Target, the toxin RelG: MKYEVDYPEKIFKRDFRPLSPEIRKKIKKLIEDEIAFNPFKVGKPLSGNLKGYRSFRTKDCRIVYRINIAEHKIIPASVGYRKDVYDKIPLDLL

Starting binder, a nanobody: DVQLQASGGGSVQAGGSLRLSCVASQNLDDDYLLGWYRQVPGSQRERVALIFGDVDFYAGSVEGRFTISRDNAKNSIYLQMNNLKPEDSAVYYCRADDEGDYWGQGTQVTVSS

Folding the sequences together gives this model.
Amino acid sequence: MKYEVDYPEKIFKRDFRPLSPEIRKKIKKLIEDEIAFNPFKVGKPLSGNLKGYRSFRTKDCRIVYRINIAEHKIIPASVGYRKDVYDKIPLDLL
Amino acid sequence: DVQLQASGGGSVQAGGSLRLSCVASQNLDDDYLLGWYRQVPGSQRERVALIFGDVDFYAGSVEGRFTISRDNAKNSIYLQMNNLKPEDSAVYYCRADDEGDYWGQGTQVTVSS
Repeated sequence: MKYEVDYPEKIFKRDFRPLSPEIRKKIKKLIEDEIAFNPFKVGKPLSGNLKGYRSFRTKDCRIVYRINIAEHKIIPASVGYRKDVYDKIPLDLL
Repeated sequence: DVQLQASGGGSVQAGGSLRLSCVASQNLDDDYLLGWYRQVPGSQRERVALIFGDVDFYAGSVEGRFTISRDNAKNSIYLQMNNLKPEDSAVYYCRADDEGDYWGQGTQVTVSS
């Protein structure tokens, strides 16, 4: 059963606006058409201070998200180009 | 400054449709974050739909029923609302956000069962 996607308000200007139009479309599709349908399988769990978050990666981009099982939602926490996401994980993610 | 004029609200029975319009006082290029929000008295405004360039986003409660669109030639943003439910009743506000954050005056939508 598909998870509802709950986008935090900050993600649009902080993370989506700097991306090219092509990458914005790709990330939206990955979140809504891939991650939302099988969030425990497609993303890999993160450790350390990012415990409880998962990372989904492609050649071009990376999506960090968490799962709210009780509400049947996924919450994208950070999106961006693959090379930028590790170096630019926002403090408010933590 | 951008002024936004919202219209198209009204009363409709459950299962019905409405189309909201929002006209901007100037051109809204692809860098604007455009959207519709709604508010029931005593609650905070909630995001209903956003459009940013050629990608659109929806609240889970309206996905599959509502469609946001834009017409740059008319400086306009639209919200097509289908299969309306009583819980969709609210004042709907359009928003345009870039360097400044601008809101329309609101248009009332009332859905009766």

The site is mostly helical. The target's Phe12 and Phe16, with Tyr7 from a loop, form an aromatic patch bordered by acidic Glu9 and basic Lys13, Arg17, Arg24, Lys25 and Lys28. The binder covers the patch with Leu33 from CDR1 and Leu50, Phe52 and Phe57 from CDR2. Numbering runs sequentially along each chain, without an antibody scheme.

Every structure and binding verdict here is computed rather than measured. Each variant adds binder mutations to the incumbent, the best design so far, and is compared with it.

Classify the effect of D56L, D97G and D98E on affinity: enhancing, neutral or detrimental?

Prediction: Detrimental. Binder Asp56 in CDR2 and Asp97 in CDR3 form salt bridges with target Lys28 and Lys13, which leucine and glycine cannot make. New backbone hydrogen bonds from Gly97 and Glu98, and a bridge from binder Asp101 to Lys13, apparently fail to compensate. The starting design stays.

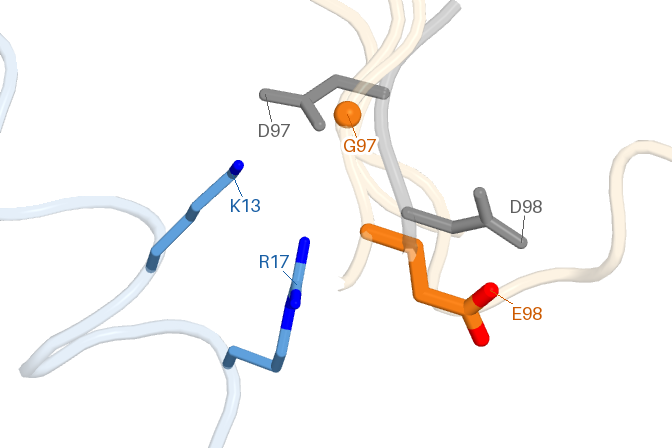
D97G and D98E beside target Lys13 and Arg17, with old side chains gray, new ones orange and target residues blue. In every panel, a dashed line is a polar contact in that particular model; the text counts only contacts that most of the models share.

Will the target be bound less tightly after F52Y, D56N and D98E?

Prediction: Yes, less tightly. Binder Tyr52 rests against target Phe16, Arg17 and Arg24 as phenylalanine does, and Glu98 adds a backbone hydrogen bond to target Lys13. Asn56 gives up the bridge to target Lys28, though that cannot be singled out as the cause.

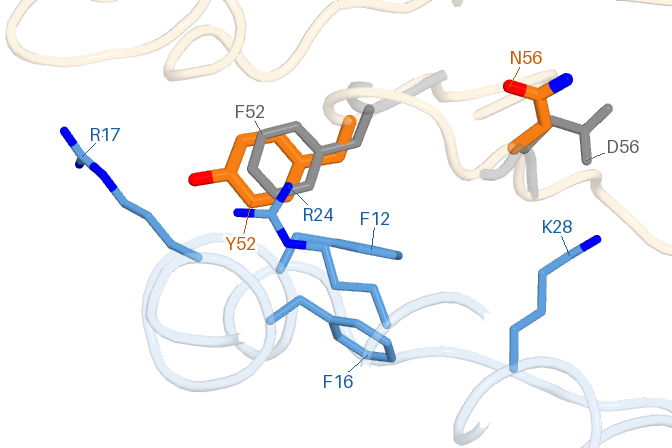
F52Y and D56N with target Phe12, Phe16, Arg17, Arg24 and Lys28.

Consider V55D with D56V. Does the pair raise, lower or preserve binding?

Prediction: Preserves it. The acid shifts one place along CDR2. Binder Asp55 forms a salt bridge with target Lys25 as Asp54 loses its own, while Val56 keeps only the backbone hydrogen bond to target Lys28. The changes seem to balance, and the incumbent stays.

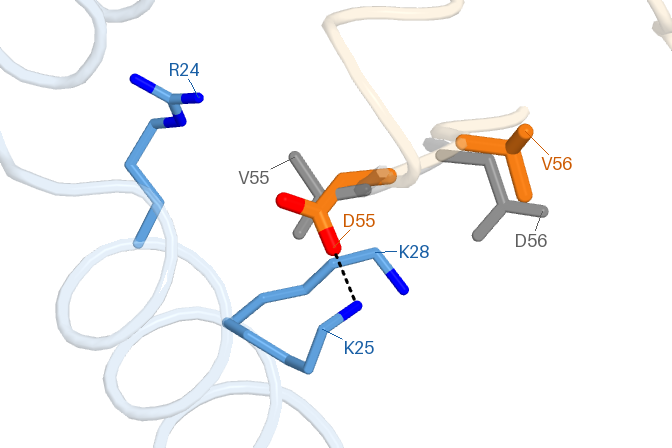
V55D and D56V with target Arg24, Lys25 and Lys28.

Claim: the V55F, D56T variant and the incumbent bind about equally. True or false?

Prediction: False; the variant binds worse. Binder Val55 lies against target Arg24, Lys25 and Lys28, whereas Phe55 reaches the aromatic patch, and binder Phe57 loses contact with target Phe16 and Lys28. The rings may be competing for space. Thr56 only grazes Lys28.

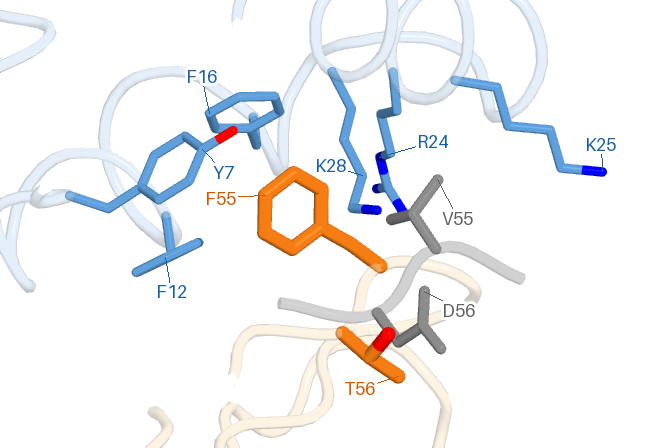
V55F and D56T with target Tyr7, Phe12, Phe16, Arg24, Lys25 and Lys28.

Are D31F and L33F together enhancing, neutral or detrimental to affinity?

Prediction: Detrimental. In CDR1, Phe31 finds no stable partner in place of Asp31's backbone hydrogen bond to target Arg17, and Phe33 keeps target Phe12 but loses Lys13. CDR2's salt bridges to target Lys25 and Lys28 also vanish, suggesting that the added bulk disturbs the wider fit.

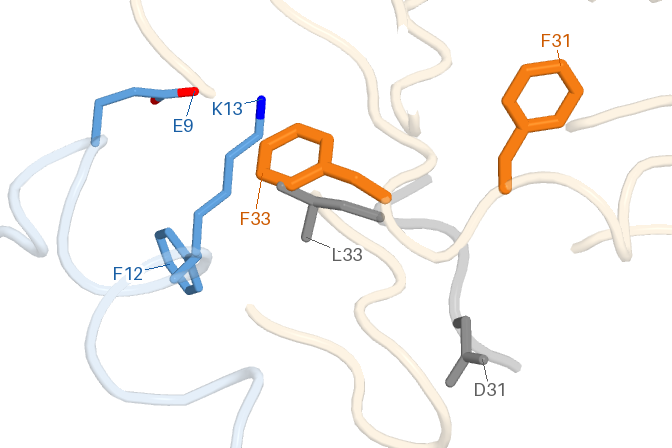
L33F and D31F with target Glu9, Phe12 and Lys13.

Does the binder hold the target less tightly after F52P and D54E?

Prediction: Yes, far less tightly. No reliable binding arrangement emerges. Proline removes the ring that meets target Phe16, Arg17 and Arg24 and may distort CDR2, a likelier cause than lengthening the acid that pairs with target Lys25.

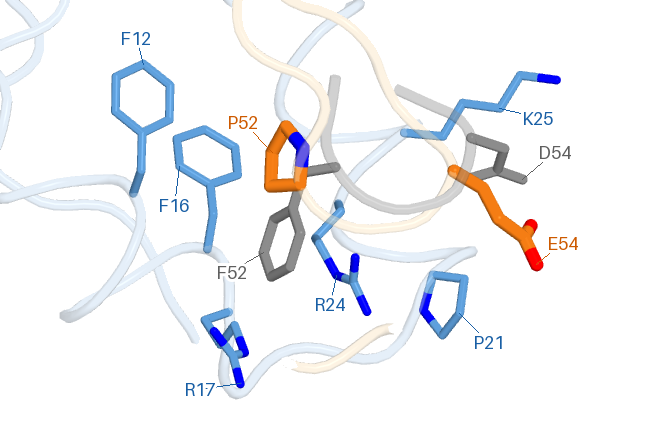
F52P and D54E with target Phe12, Phe16, Arg17, Pro21, Arg24 and Lys25.

Consider V55W, D97E and D98M. Do they raise, lower or preserve binding?

Prediction: They lower it sharply. The complex is too uncertain to read contacts from. Tryptophan may be too bulky for valine's place among the target's basic side chains, but the CDR3 mutations near target Lys13 could also contribute.

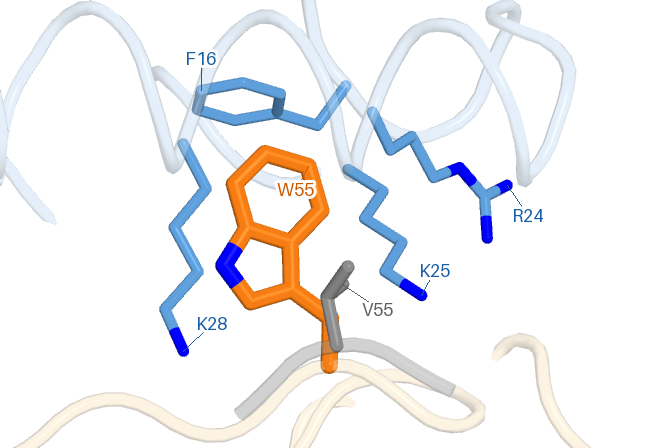
V55W with target Phe16, Arg24, Lys25 and Lys28.

Claim: the L33M, F52W, D97S variant binds about as well as the incumbent. True or false?

Prediction: False; the variant binds better. Binder Trp52 keeps phenylalanine's partners and also reaches target Phe12, so its broader ring plausibly covers the patch more fully. Met33 retains Phe12 but loses target Lys13. Ser97 hydrogen-bonds to that lysine, and binder Asp101 takes over the salt bridge. No mutation earns the credit alone, and all three pass into the new incumbent.

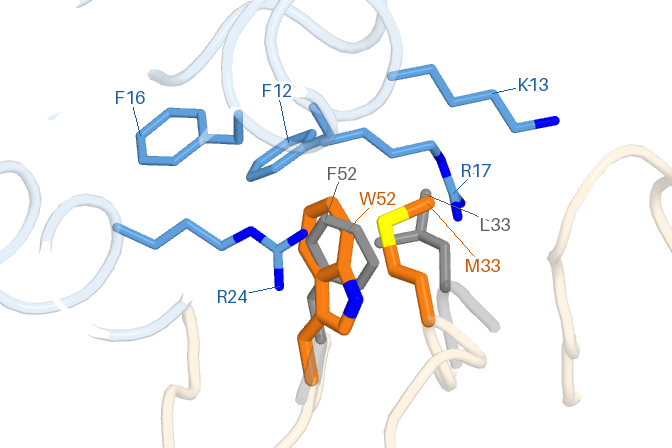
F52W and L33M with target Phe12, Lys13, Phe16, Arg17 and Arg24.

Classify the effect of D56V and S97D on affinity: enhancing, neutral or detrimental?

Prediction: Neutral. Binder Asp97 forms salt bridges with target Lys13 and Arg17, but Asp101 loses Lys13, and Val56 keeps only the backbone bond to target Lys28. Charge pairs appear to be traded without net benefit, and the incumbent stays.

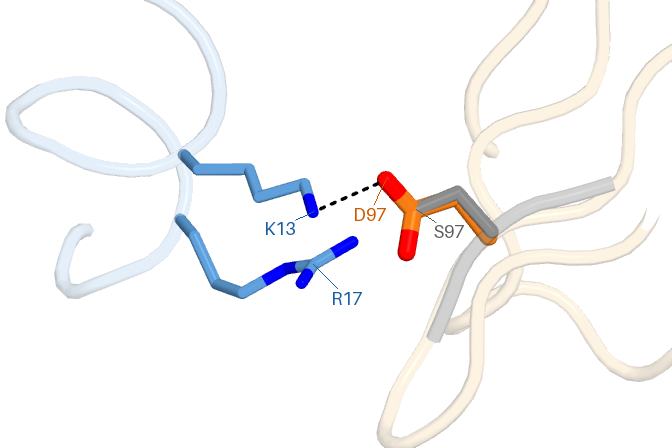
S97D with target Lys13 and Arg17.

Will binding be weaker after W52D, D56W and F57W?

Prediction: Yes, much weaker. The binder has no dependable placement. Aspartate replaces a large ring with a charge beside the target's aromatic patch, while the new tryptophans may crowd Phe57's niche among target Tyr7, Phe12, Phe16 and Lys28.

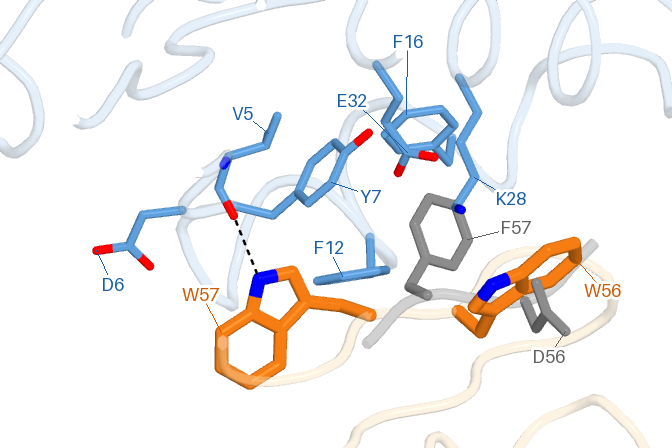
F57W and D56W with target residues including Tyr7, Phe12, Phe16 and Lys28.

Consider F57S with G100S. Is binding raised, lowered or preserved?

Prediction: Lowered greatly. The modelled complex is unreliable. Small, polar serine cannot supply Phe57's aromatic packing, which is the likelier problem because binder Gly100 only brushes target Lys13. Losing glycine could still alter CDR3's shape.

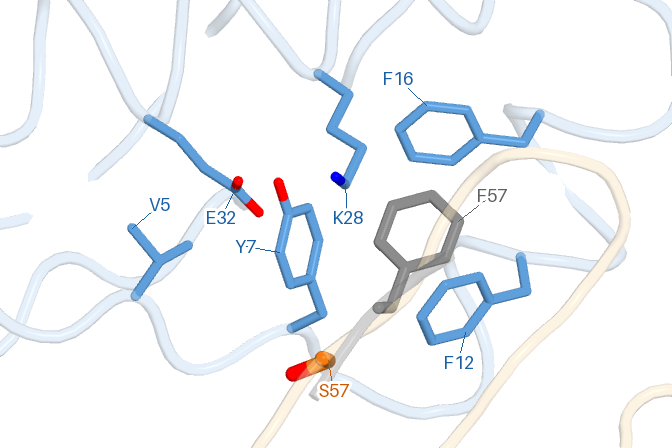
F57S with target residues including Tyr7, Phe12, Phe16 and Lys28.

Claim: D56N with F57L leaves binding about the same. True or false?

Prediction: False; the variant binds far worse. No convincing complex forms. D56N appears earlier with the interface still in place, so suspicion falls on Leu57. Hydrophobicity alone may not replace a flat ring against target Tyr7 and Phe12.

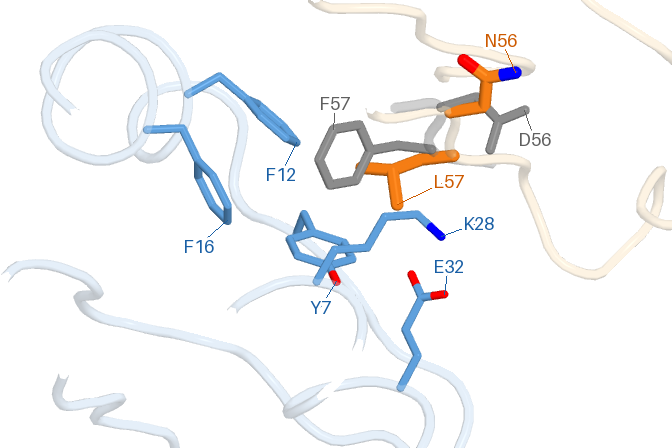
F57L and D56N with target Tyr7, Phe12, Phe16, Lys28 and Glu32.

Is the effect of D31S and V55D on affinity enhancing, neutral or detrimental?

Prediction: Enhancing. Binder Asp55 keeps valine's packing against target Lys25 and Lys28 and adds salt bridges to Arg24 and Lys25. Position 31 only skims target Arg17 before and after, so charge matching is the likelier explanation, although V55D is never tested alone. Binder Trp52 loses target Phe12, and Phe57 loses Phe16. Both mutations carry forward.

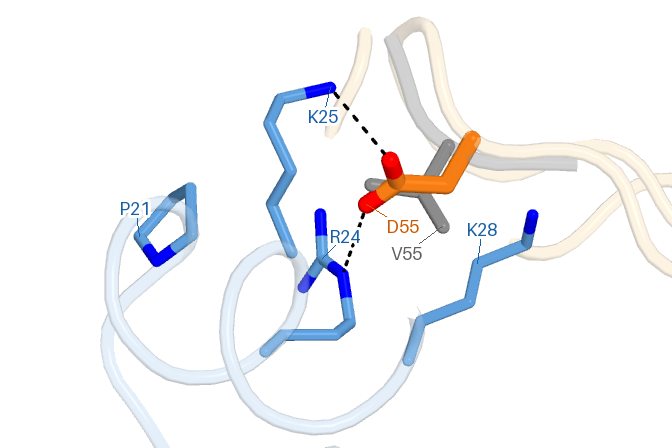
V55D with target Pro21, Arg24, Lys25 and Lys28.

Will the target be bound less tightly after S31D and D98W?

Prediction: Yes, far less tightly. Binder Asp31 has no lasting target contact, and Trp98 makes a backbone hydrogen bond to target Arg17 where aspartate was only loosely engaged. These contacts do not explain so large a drop.

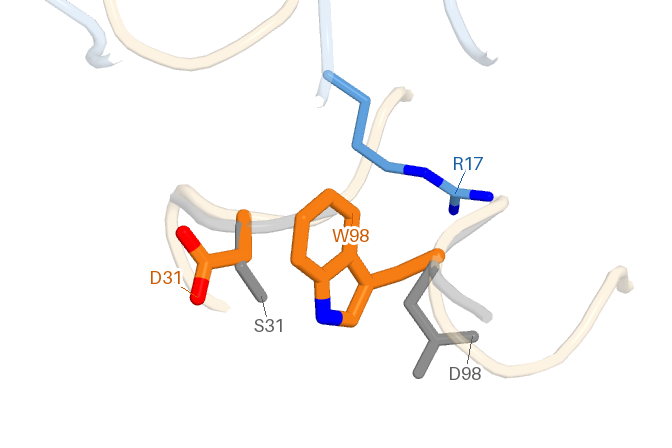
D98W and S31D with target Arg17.

Consider D98T with D101Y. Do they raise, lower or preserve binding?

Prediction: They lower it substantially. The binder's position becomes uncertain. Asp98 contributes little direct contact, but Asp101 forms a salt bridge with target Lys13 that tyrosine cannot, making it the more plausible loss.

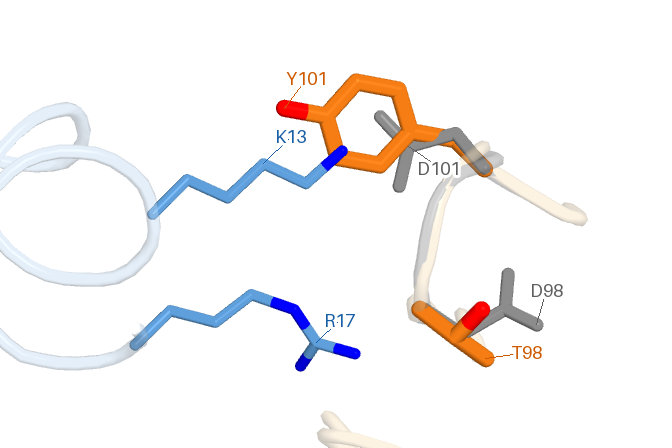
D101Y and D98T, overlaid on the incumbent's pose, with target Lys13 and Arg17.

Claim: the D56V, D98K variant and the incumbent bind about equally. True or false?

Prediction: False; the variant binds better. Binder Asp56 by now offers target Lys28 only a backbone hydrogen bond, which valine preserves. Lys98 gains a backbone bond to target Arg17, but so does tryptophan in a much poorer variant, so the contacts leave the gain largely unexplained. Both mutations are kept.

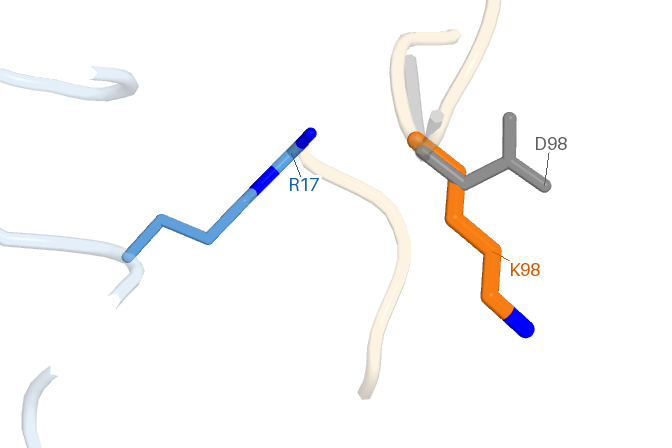
D98K with target Arg17.

This variant is the best overall, with a confidently modelled interface and far better predicted binding than the start. It carries D31S, L33M, F52W, V55D, D56V, D97S and D98K.

Final binder: DVQLQASGGGSVQAGGSLRLSCVASQNLDDSYMLGWYRQVPGSQRERVALIWGDDVFYAGSVEGRFTISRDNAKNSIYLQMNNLKPEDSAVYYCRASKEGDYWGQGTQVTVSS

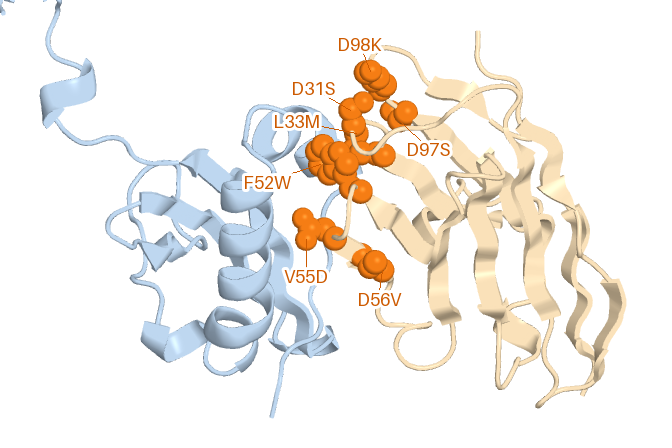
The whole final complex, with the target pale blue, the binder pale orange and side chains that differ from the start as orange spheres.

The predictions favor an aromatic core with polar partners around it. On the binder, that means phenylalanine at 57 against target Tyr7, Phe12 and Lys28, tryptophan at 52 against Phe16, Arg17 and Arg24, and Met33 and Leu50 against Phe12. At the rim, they favor aspartate at 55 for target Arg24 and Lys25, and Ser97 with Asp101 for Lys13. Binder Tyr37, Arg47 and Arg95 engage target Glu9 in both the starting and final designs, though no variant tests them. Positions 56 and 98 contribute through the backbone in the final design and need not be acidic.

The predictions disfavor variants that replace Phe57, remove the ring at 52, lose the acid at 101, or put bulky aromatics at 31, 33, 55 or 98. Because the mutations always come in groups, these are inferences about individual positions.